Scientist: Which surface of the target, a HicA-family addiction module toxin from the Parcubacteria group, does this nanobody cover?

Colleague: A face formed by strands, a helix and nearby loops. Every effect on binding here is a computed judgment of a predicted interface, not a measurement.

Scientist: The target is MPKLPIINSRQMVGVLKKFGFVELRHKSSSHLMLKHPDGRWTIVPIHGGRDIPKGTLKSILKATDISLEDLIKNL

The starting nanobody, numbered sequentially, is QVQLQESGGGLVQAGGSLRLSCAASGTLSNIVSVGWYRQAPGKERELVAGIMRVGGIWYADSVKSRFTISRDNAKNTVYLQMNSLKPEDTAVYYCAANEGSRGRPDYWGQGTQVTVSS

Backbone model:
């Protein structure tokens, strides 16, 4: 059974882009908006290369409708 | 199910302020995010502010520093404080909530009109 991985924001953004999400950002923001053409969006925290908290990662996956399996396969 | 009701719209002079409310009712435990969208006549609906239940807040460049999204969990209400309003902010404002299991966003309010006159 797949486990929730420990990943940073760069890894999360990379996976989101593979699933069609496009980065929408303000240059002074510590949070990145990623939006899909079909209307899905999420916010990914940027904290100096630190790992994304588990609760935040779960919320991102739920908001984007990306399964844990698909996340892991696309890291 | 989830129902969303916007309130607080109206007519205001340029430079003025309005506070929009998005009151949520129903089964809210699965909501992961709420966004405020706006749609001016002849334009596409655009996301202007978003808030994750766990995570962060985002603003579109056109409203950053003038608009503030916030949440009162006790009242199940998300707010949009709109300051320094401009005629270009004239639109129907919608709140929308996402559970990640259906349409995107999953639930929409009926909208509230904001009109900013010069």
């Amino acid at each position: 059974m797949p486990k929730l991985p420990i990943i940073n924001s760069r890894q999360m953004v990379g996976v989101l882009k593979k699933f069609g999400f496009v980065e929408l950002r303000h240059k002074s923001s510590s949070h990145l908006m990623l939006k899909h053409p079909d209307g899905r969006w999420t916010i990914v925290p940027i904290h100096g290369g630190r790992d994304i908290p588990k609760g935040t990662l779960k919320s991102i996956l739920k908001a984007t409708d990306i399964s844990l399996e698909d996340l892991i396969k696309n890291l | 199910q989830v129902q969303l009701q916007e309130s607080g719209g109206g007519l205001v002079q340029a430079g003025g302020s309005l506070r929009l409310s998005c009151a949520a009712s129903g089964t809210l435990s699965n909501i992961v995010s709420v966004g405020w969208y706006r749609q001016a006549p002849g334009k596409e609906r655009e996301l202007v502010a978003g808030i994750m239940r766990v995570g962060g807040i985002w603003y579109a460049d056109s409203v950053k520093s003038r608009f503030t999204i916030s949440r009162d969990n006790a009242k199940n209400t998300v707010y949009l404080q709109m300051n320094s309003l401009k005629p270009e902010d004239t639109a129907v404002y919608y709140c929308a909530a996402n559970e990640g299991s259906r349409g995107r966003p999953d639930y929409w309010g009926q909208g509230t009109q904001v009109t900013v006159s010069s």

What about binder substitutions Ser33Tyr and Glu99Gln?

Colleague: Ser33 in CDR1 rests against target Trp41; Glu99 in CDR3 grazes target Lys62. Predicted affinity decreases sharply. The mutant has no reliable placement, perhaps because tyrosine crowds the tryptophan.

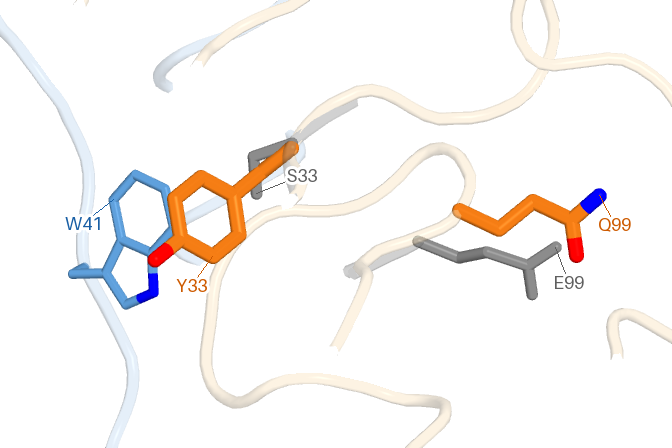
Ser33Tyr and Glu99Gln overlaid on the earlier pose near target Trp41, with old side chains gray, new ones orange and target residues blue. Only one of the repeated predictions is pictured each time, with dashes for its possible hydrogen bonds; the description keeps to bonds found in a majority of the models.

Scientist: Gly35Met with Trp58Thr?

Colleague: Gly35 skims target Trp41, while Trp58 in CDR2 lies against target Met33 and Ile43. The pair is predicted to be very damaging. Docking becomes uncertain; threonine probably cannot cover that hydrophobic patch.

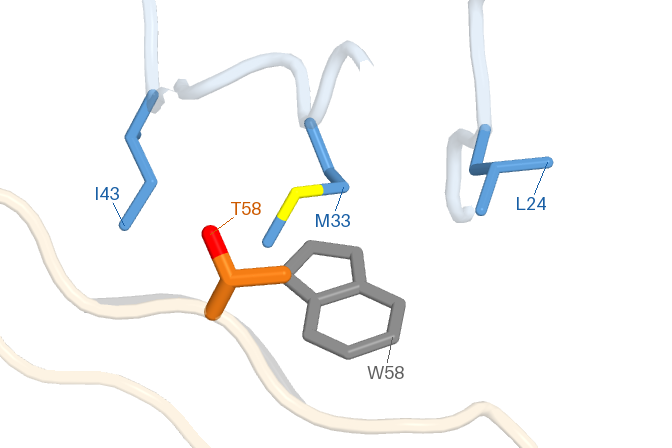
Trp58Thr overlaid on the earlier pose, with target Leu24, Met33 and Ile43.

Scientist: Gly100Tyr and Arg104Asn, in CDR3?

Colleague: Gly100 brushes target Lys62 and Asp65, and Arg104 target Asp38 and Arg40. Predicted affinity decreases greatly, with no dependable pose. Those light contacts don't explain it, though the loop may need glycine's flexibility.

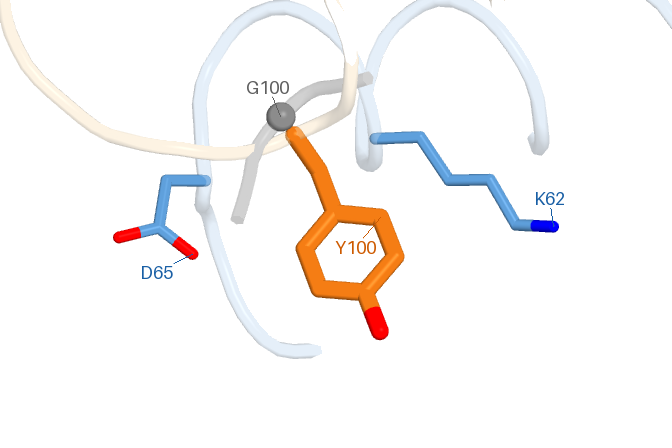
Gly100Tyr with target Lys62 and Asp65.

Scientist: Gly50Thr and Val54Tyr, in CDR2?

Colleague: Gly50 just reaches target Trp41 and Ile43; Val54 sits against target Thr56. This mutant is predicted to be highly damaging. Its position is unresolved, and either larger side chain might obstruct the fit.

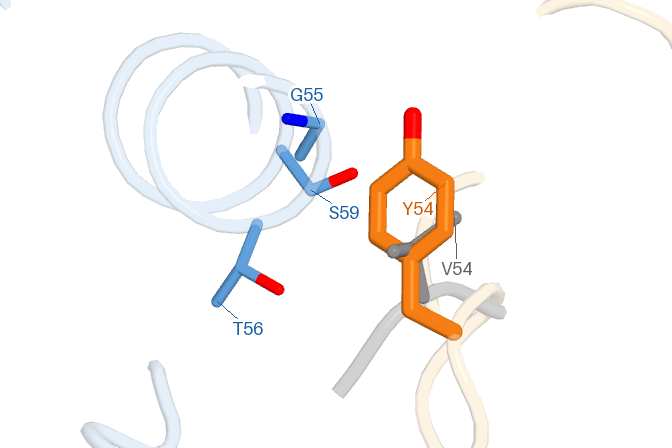
Val54Tyr overlaid on the earlier pose, with target Gly55, Thr56 and Ser59.

Scientist: Gly35Asp plus Gly55Ala?

Colleague: These glycines lightly touch target Trp41 and Thr56, respectively. Predicted affinity decreases, and no trustworthy pose emerges. Burying a charge or restricting the CDR2 turn could be responsible.

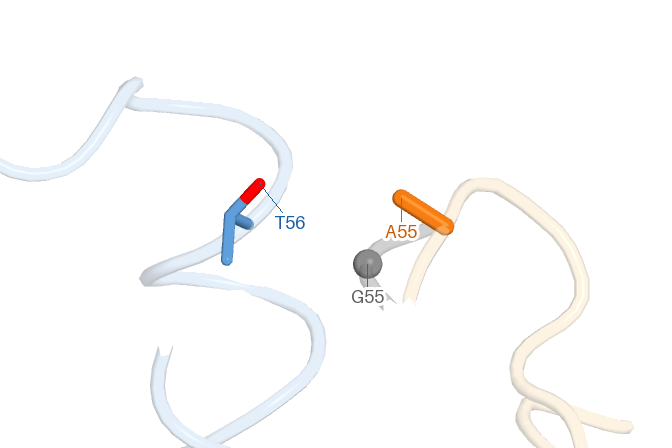
Gly55Ala overlaid on the earlier pose, with target Thr56.

Scientist: Ser33Thr with Arg53Ser?

Colleague: Ser33 leans on target Trp41; Arg53 in CDR2 has no consistent partner. Predicted affinity increases, making this the current lead. Thr33 keeps the tryptophan contact and Ser53 grazes target Ser59. Binder Val32 gains target Ser59, and binder Met52 gains target Thr42. Threonine's extra methyl may improve the fit, or shedding arginine may suit this lysine-rich target.

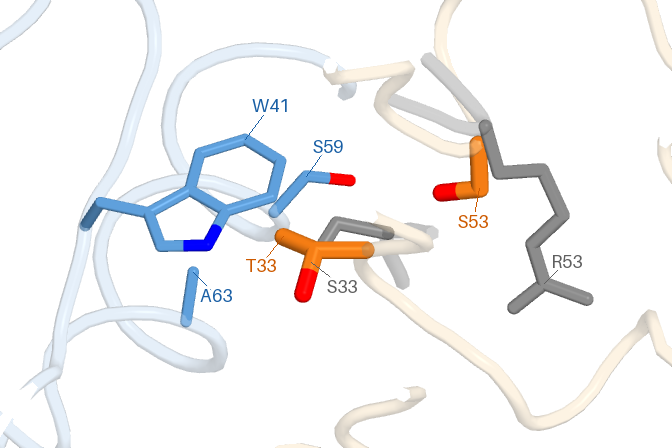
Ser33Thr and Arg53Ser with target Trp41, Ser59 and Ala63.

Scientist: Val32Thr and Gly50Asp?

Colleague: Val32 nestles against Ser59, Lys62 and Ala63 on the target helix; Gly50 borders target Trp41 and Ile43. Against the current lead, predicted affinity decreases steeply. No convincing pose remains, possibly because both put polar groups against nonpolar surfaces.

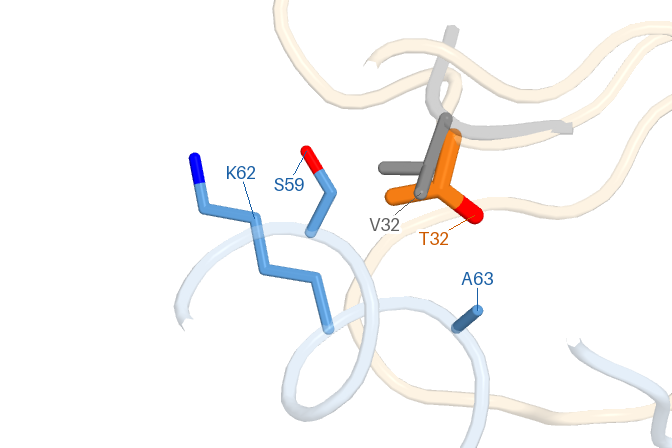
Val32Thr overlaid on the earlier pose, with target Ser59, Lys62 and Ala63.

Scientist: Val54His with Gly103Leu?

Colleague: Val54 contacts target Thr56 and Ser59, while Gly103 in CDR3 skims target Arg40, Ala63 and Asp65. The combination is predicted to be damaging. His54 keeps valine's partners, but Leu103 has no lasting contact. Binder Arg102 gains a salt bridge to target Asp65 while pressing against target Arg40, so repulsion may contribute.

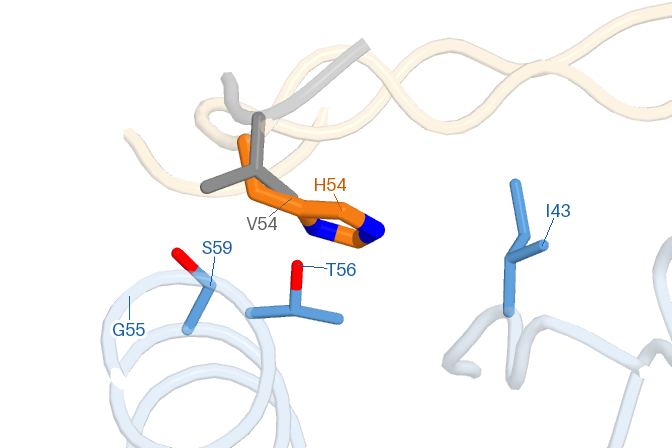
Val54His with target Ile43, Gly55, Thr56 and Ser59.

Scientist: Thr33Ser and Val34Ile?

Colleague: Thr33 rests on target Trp41, which Val34 only brushes. Here predicted affinity decreases. Both contacts persist, but binder Met52 trades target Thr42 for Trp41. That hints that threonine's methyl helps seat the interface, although isoleucine could also be the cause.

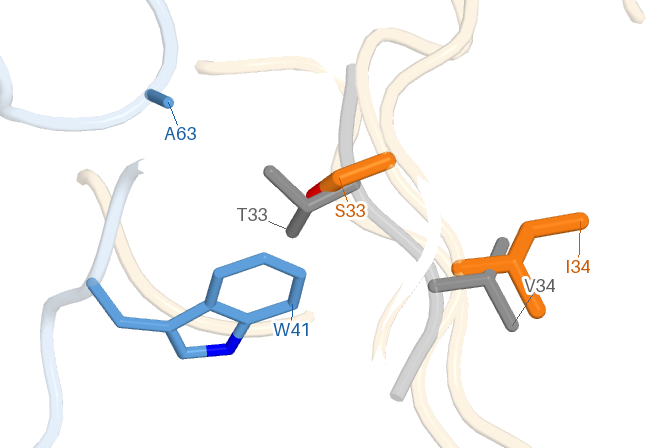
Thr33Ser and Val34Ile with target Trp41 and Ala63.

Scientist: Trp58Asp plus Gly100Gln?

Colleague: Trp58 covers target Leu24, Met33 and Ile43; Gly100 grazes target Lys62. The pair is predicted to be severely damaging, leaving the docking undetermined. Aspartate is probably a poor replacement for an aromatic ring on this greasy patch.

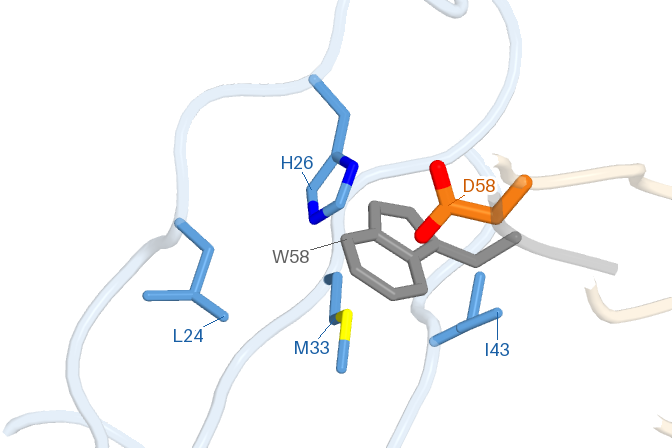
Trp58Asp with target Leu24, His26, Met33 and Ile43.

Scientist: Gly56Thr and Ser101Asn?

Colleague: Gly56 in CDR2 just reaches target His31 and Ile43, and Ser101 in CDR3 target Asp65. These are predicted to be tolerated, with little change, so the current lead stays. Binder Thr56 settles against both of glycine's neighbors, and Asn101 forms a backbone hydrogen bond with target Lys62. Binder Ile57's backbone bonds to target His31, and binder Asp61 meets target His26. Why this brings no gain is unclear.

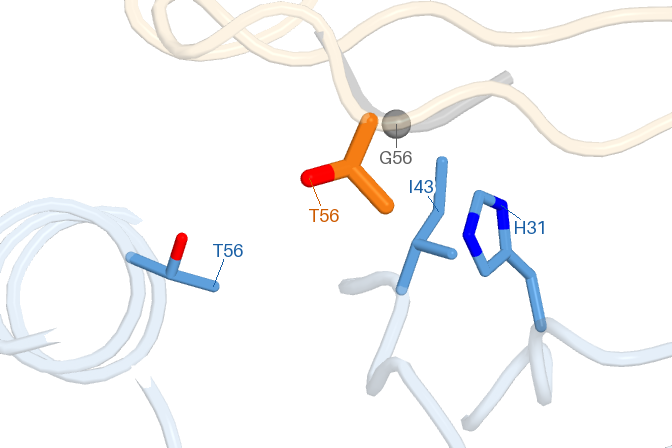
Gly56Thr with target His31, Ile43 and Thr56.

Scientist: Gly50Trp with Met52Trp?

Colleague: Gly50 lies beside target Trp41 and Ile43, and Met52 fits among target Thr42, Ile43, Ser59 and Ile60. A large decrease in affinity is predicted. The binder cannot be reliably placed; the rings likely overfill the space.

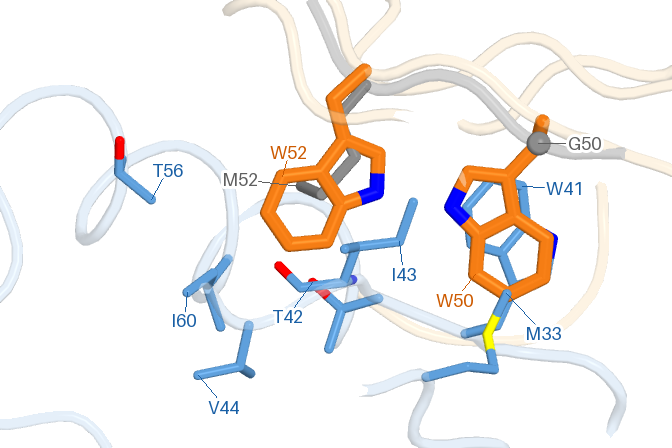
Met52Trp and Gly50Trp overlaid on the earlier pose, with target residues including Trp41, Ile43 and Ile60.

Scientist: Ile51Val and Gly103Ser?

Colleague: Ile51 in CDR2 skims target Trp41; Gly103 skims target Arg40, Ala63 and Asp65. Predicted affinity decreases. Val51 keeps its light touch, whereas Ser103, like leucine earlier, loses steady contact. Glycine may permit a loop shape that neither does.

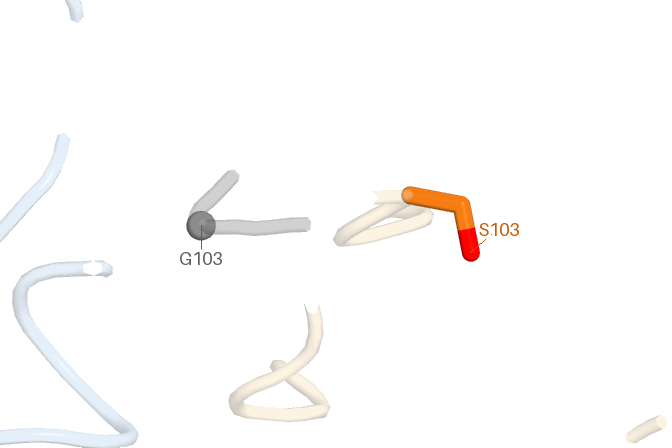
Gly103Ser, with the old binder overlaid on the new pose and no target residue close enough to draw.

Scientist: Gly56Asp with Ser101Gly?

Colleague: Gly56 brushes target His31 and Ile43, and Ser101 target Asp65. This mutant is predicted to be advantageous and becomes the current lead. Asp56 lies against both neighbors and hydrogen-bonds to His31, while Gly101 grazes target Lys62 and Asp65. Binder Leu47, Asp61 and Arg104 gain target Met33, His26 and Arg40, respectively. The new bond or a more flexible CDR3 could account for it.

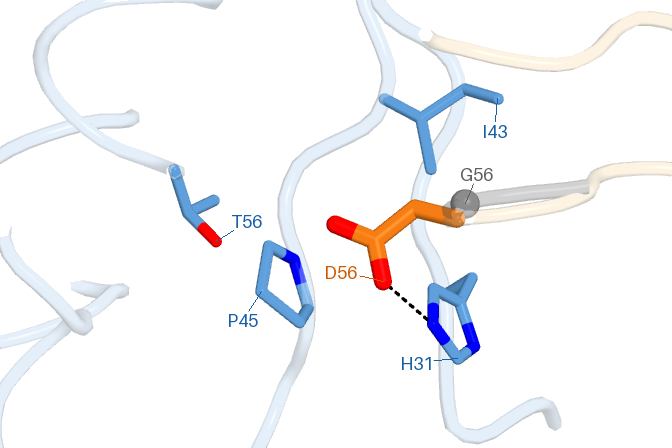
Gly56Asp with target His31, Ile43, Pro45 and Thr56.

Scientist: Asn30Lys and Met52Tyr?

Colleague: Asn30 in CDR1 now only grazes target Lys62; Met52 contacts target Thr42, Ile43 and Ser59. Predicted affinity decreases drastically, without a credible pose. A rigid ring may not fit where methionine bends, and the lysines could repel.

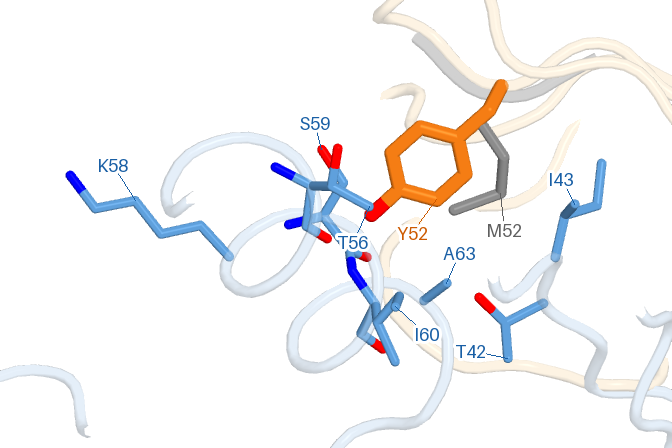
Met52Tyr overlaid on the earlier pose, with target residues including Thr42, Ile43 and Ser59.

Scientist: Asp56Leu plus Ile57Thr?

Colleague: Asp56 hydrogen-bonds to target His31 and rests against it and Ile43; Ile57 brushes both. Predicted affinity increases, so this becomes the current lead. Leu56 gives up the bond but extends to target Pro45, while Thr57's backbone bonds to His31. Binder Met52 regains target Ile60, and binder Arg104 leaves target Arg40. Broader hydrophobic coverage plausibly helps, though neither substitution is tested alone.

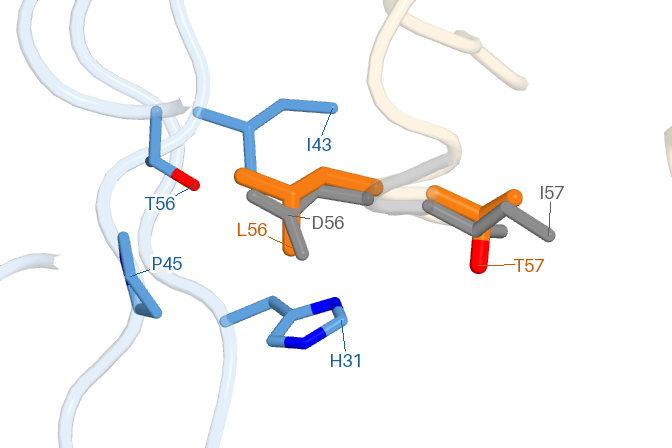
Asp56Leu and Ile57Thr with target His31, Ile43, Pro45 and Thr56.

Scientist: Val34Glu with Gly50Tyr?

Colleague: Both old residues lightly touch target Trp41, and Gly50 also reaches Ile43. The pair is predicted to be very damaging. Glu34 has no stable partner. Tyr50 lies against target Met33, Trp41 and Ile43, but binder Thr33 and Tyr37 lose Trp41, and binder Met52 loses target Thr42. Tyrosine seems to wedge the surfaces apart, and glutamate may disturb the nanobody's core.

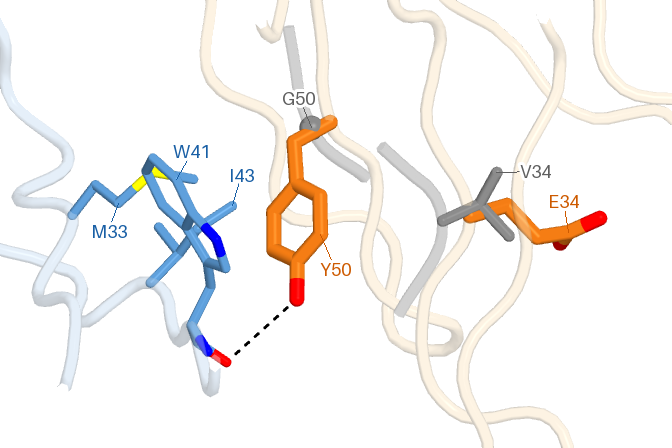
Gly50Tyr and Val34Glu with target Met33, Trp41 and Ile43.

Scientist: Which design is best overall?

Colleague: The one carrying Ser33Thr, Arg53Ser, Gly56Leu, Ile57Thr and Ser101Gly, with a confidently modelled interface and predicted affinity far above the start.

Its sequence is QVQLQESGGGLVQAGGSLRLSCAASGTLSNIVTVGWYRQAPGKERELVAGIMSVGLTWYADSVKSRFTISRDNAKNTVYLQMNSLKPEDTAVYYCAANEGGRGRPDYWGQGTQVTVSS

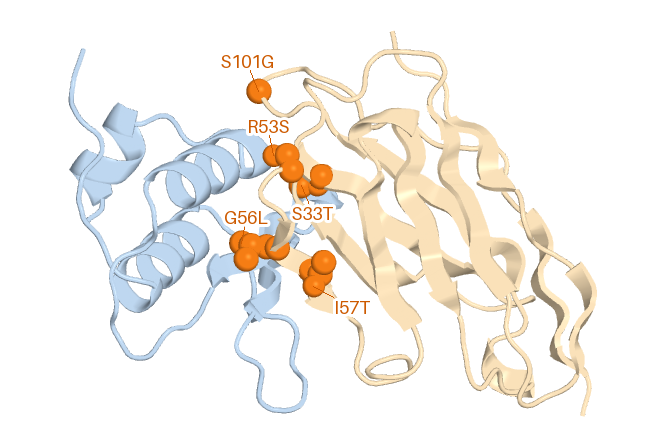
The final complex, with the target pale blue, the binder pale orange and side chains that differ from the start as orange spheres.

Scientist: So what does this target want from a binder?

Colleague: The predictions favor close hydrophobic cover of its strands. Binder Thr33, Leu47 and hydrogen-bonding Tyr37 surround target Trp41. Aromatic Trp58 covers target Leu24, Met33 and Ile43, while Leu56 spans target His31, Ile43 and Pro45. Flexible Met52 bridges strand and helix, and compact Val32 and Val54 meet the helix.

Polar contacts complete the interface: the backbones of binder Thr57 and Gly101 bond to target His31 and Lys62, respectively, binder Asp61 bonds to target Lys27's backbone, and binder Arg102 pairs with target Asp65.

With the caveat that every substitution comes paired, the predictions favor keeping binder glycines 35, 50, 100 and 103, avoiding rings at 33, 52 and 54, and avoiding small polar residues at 58.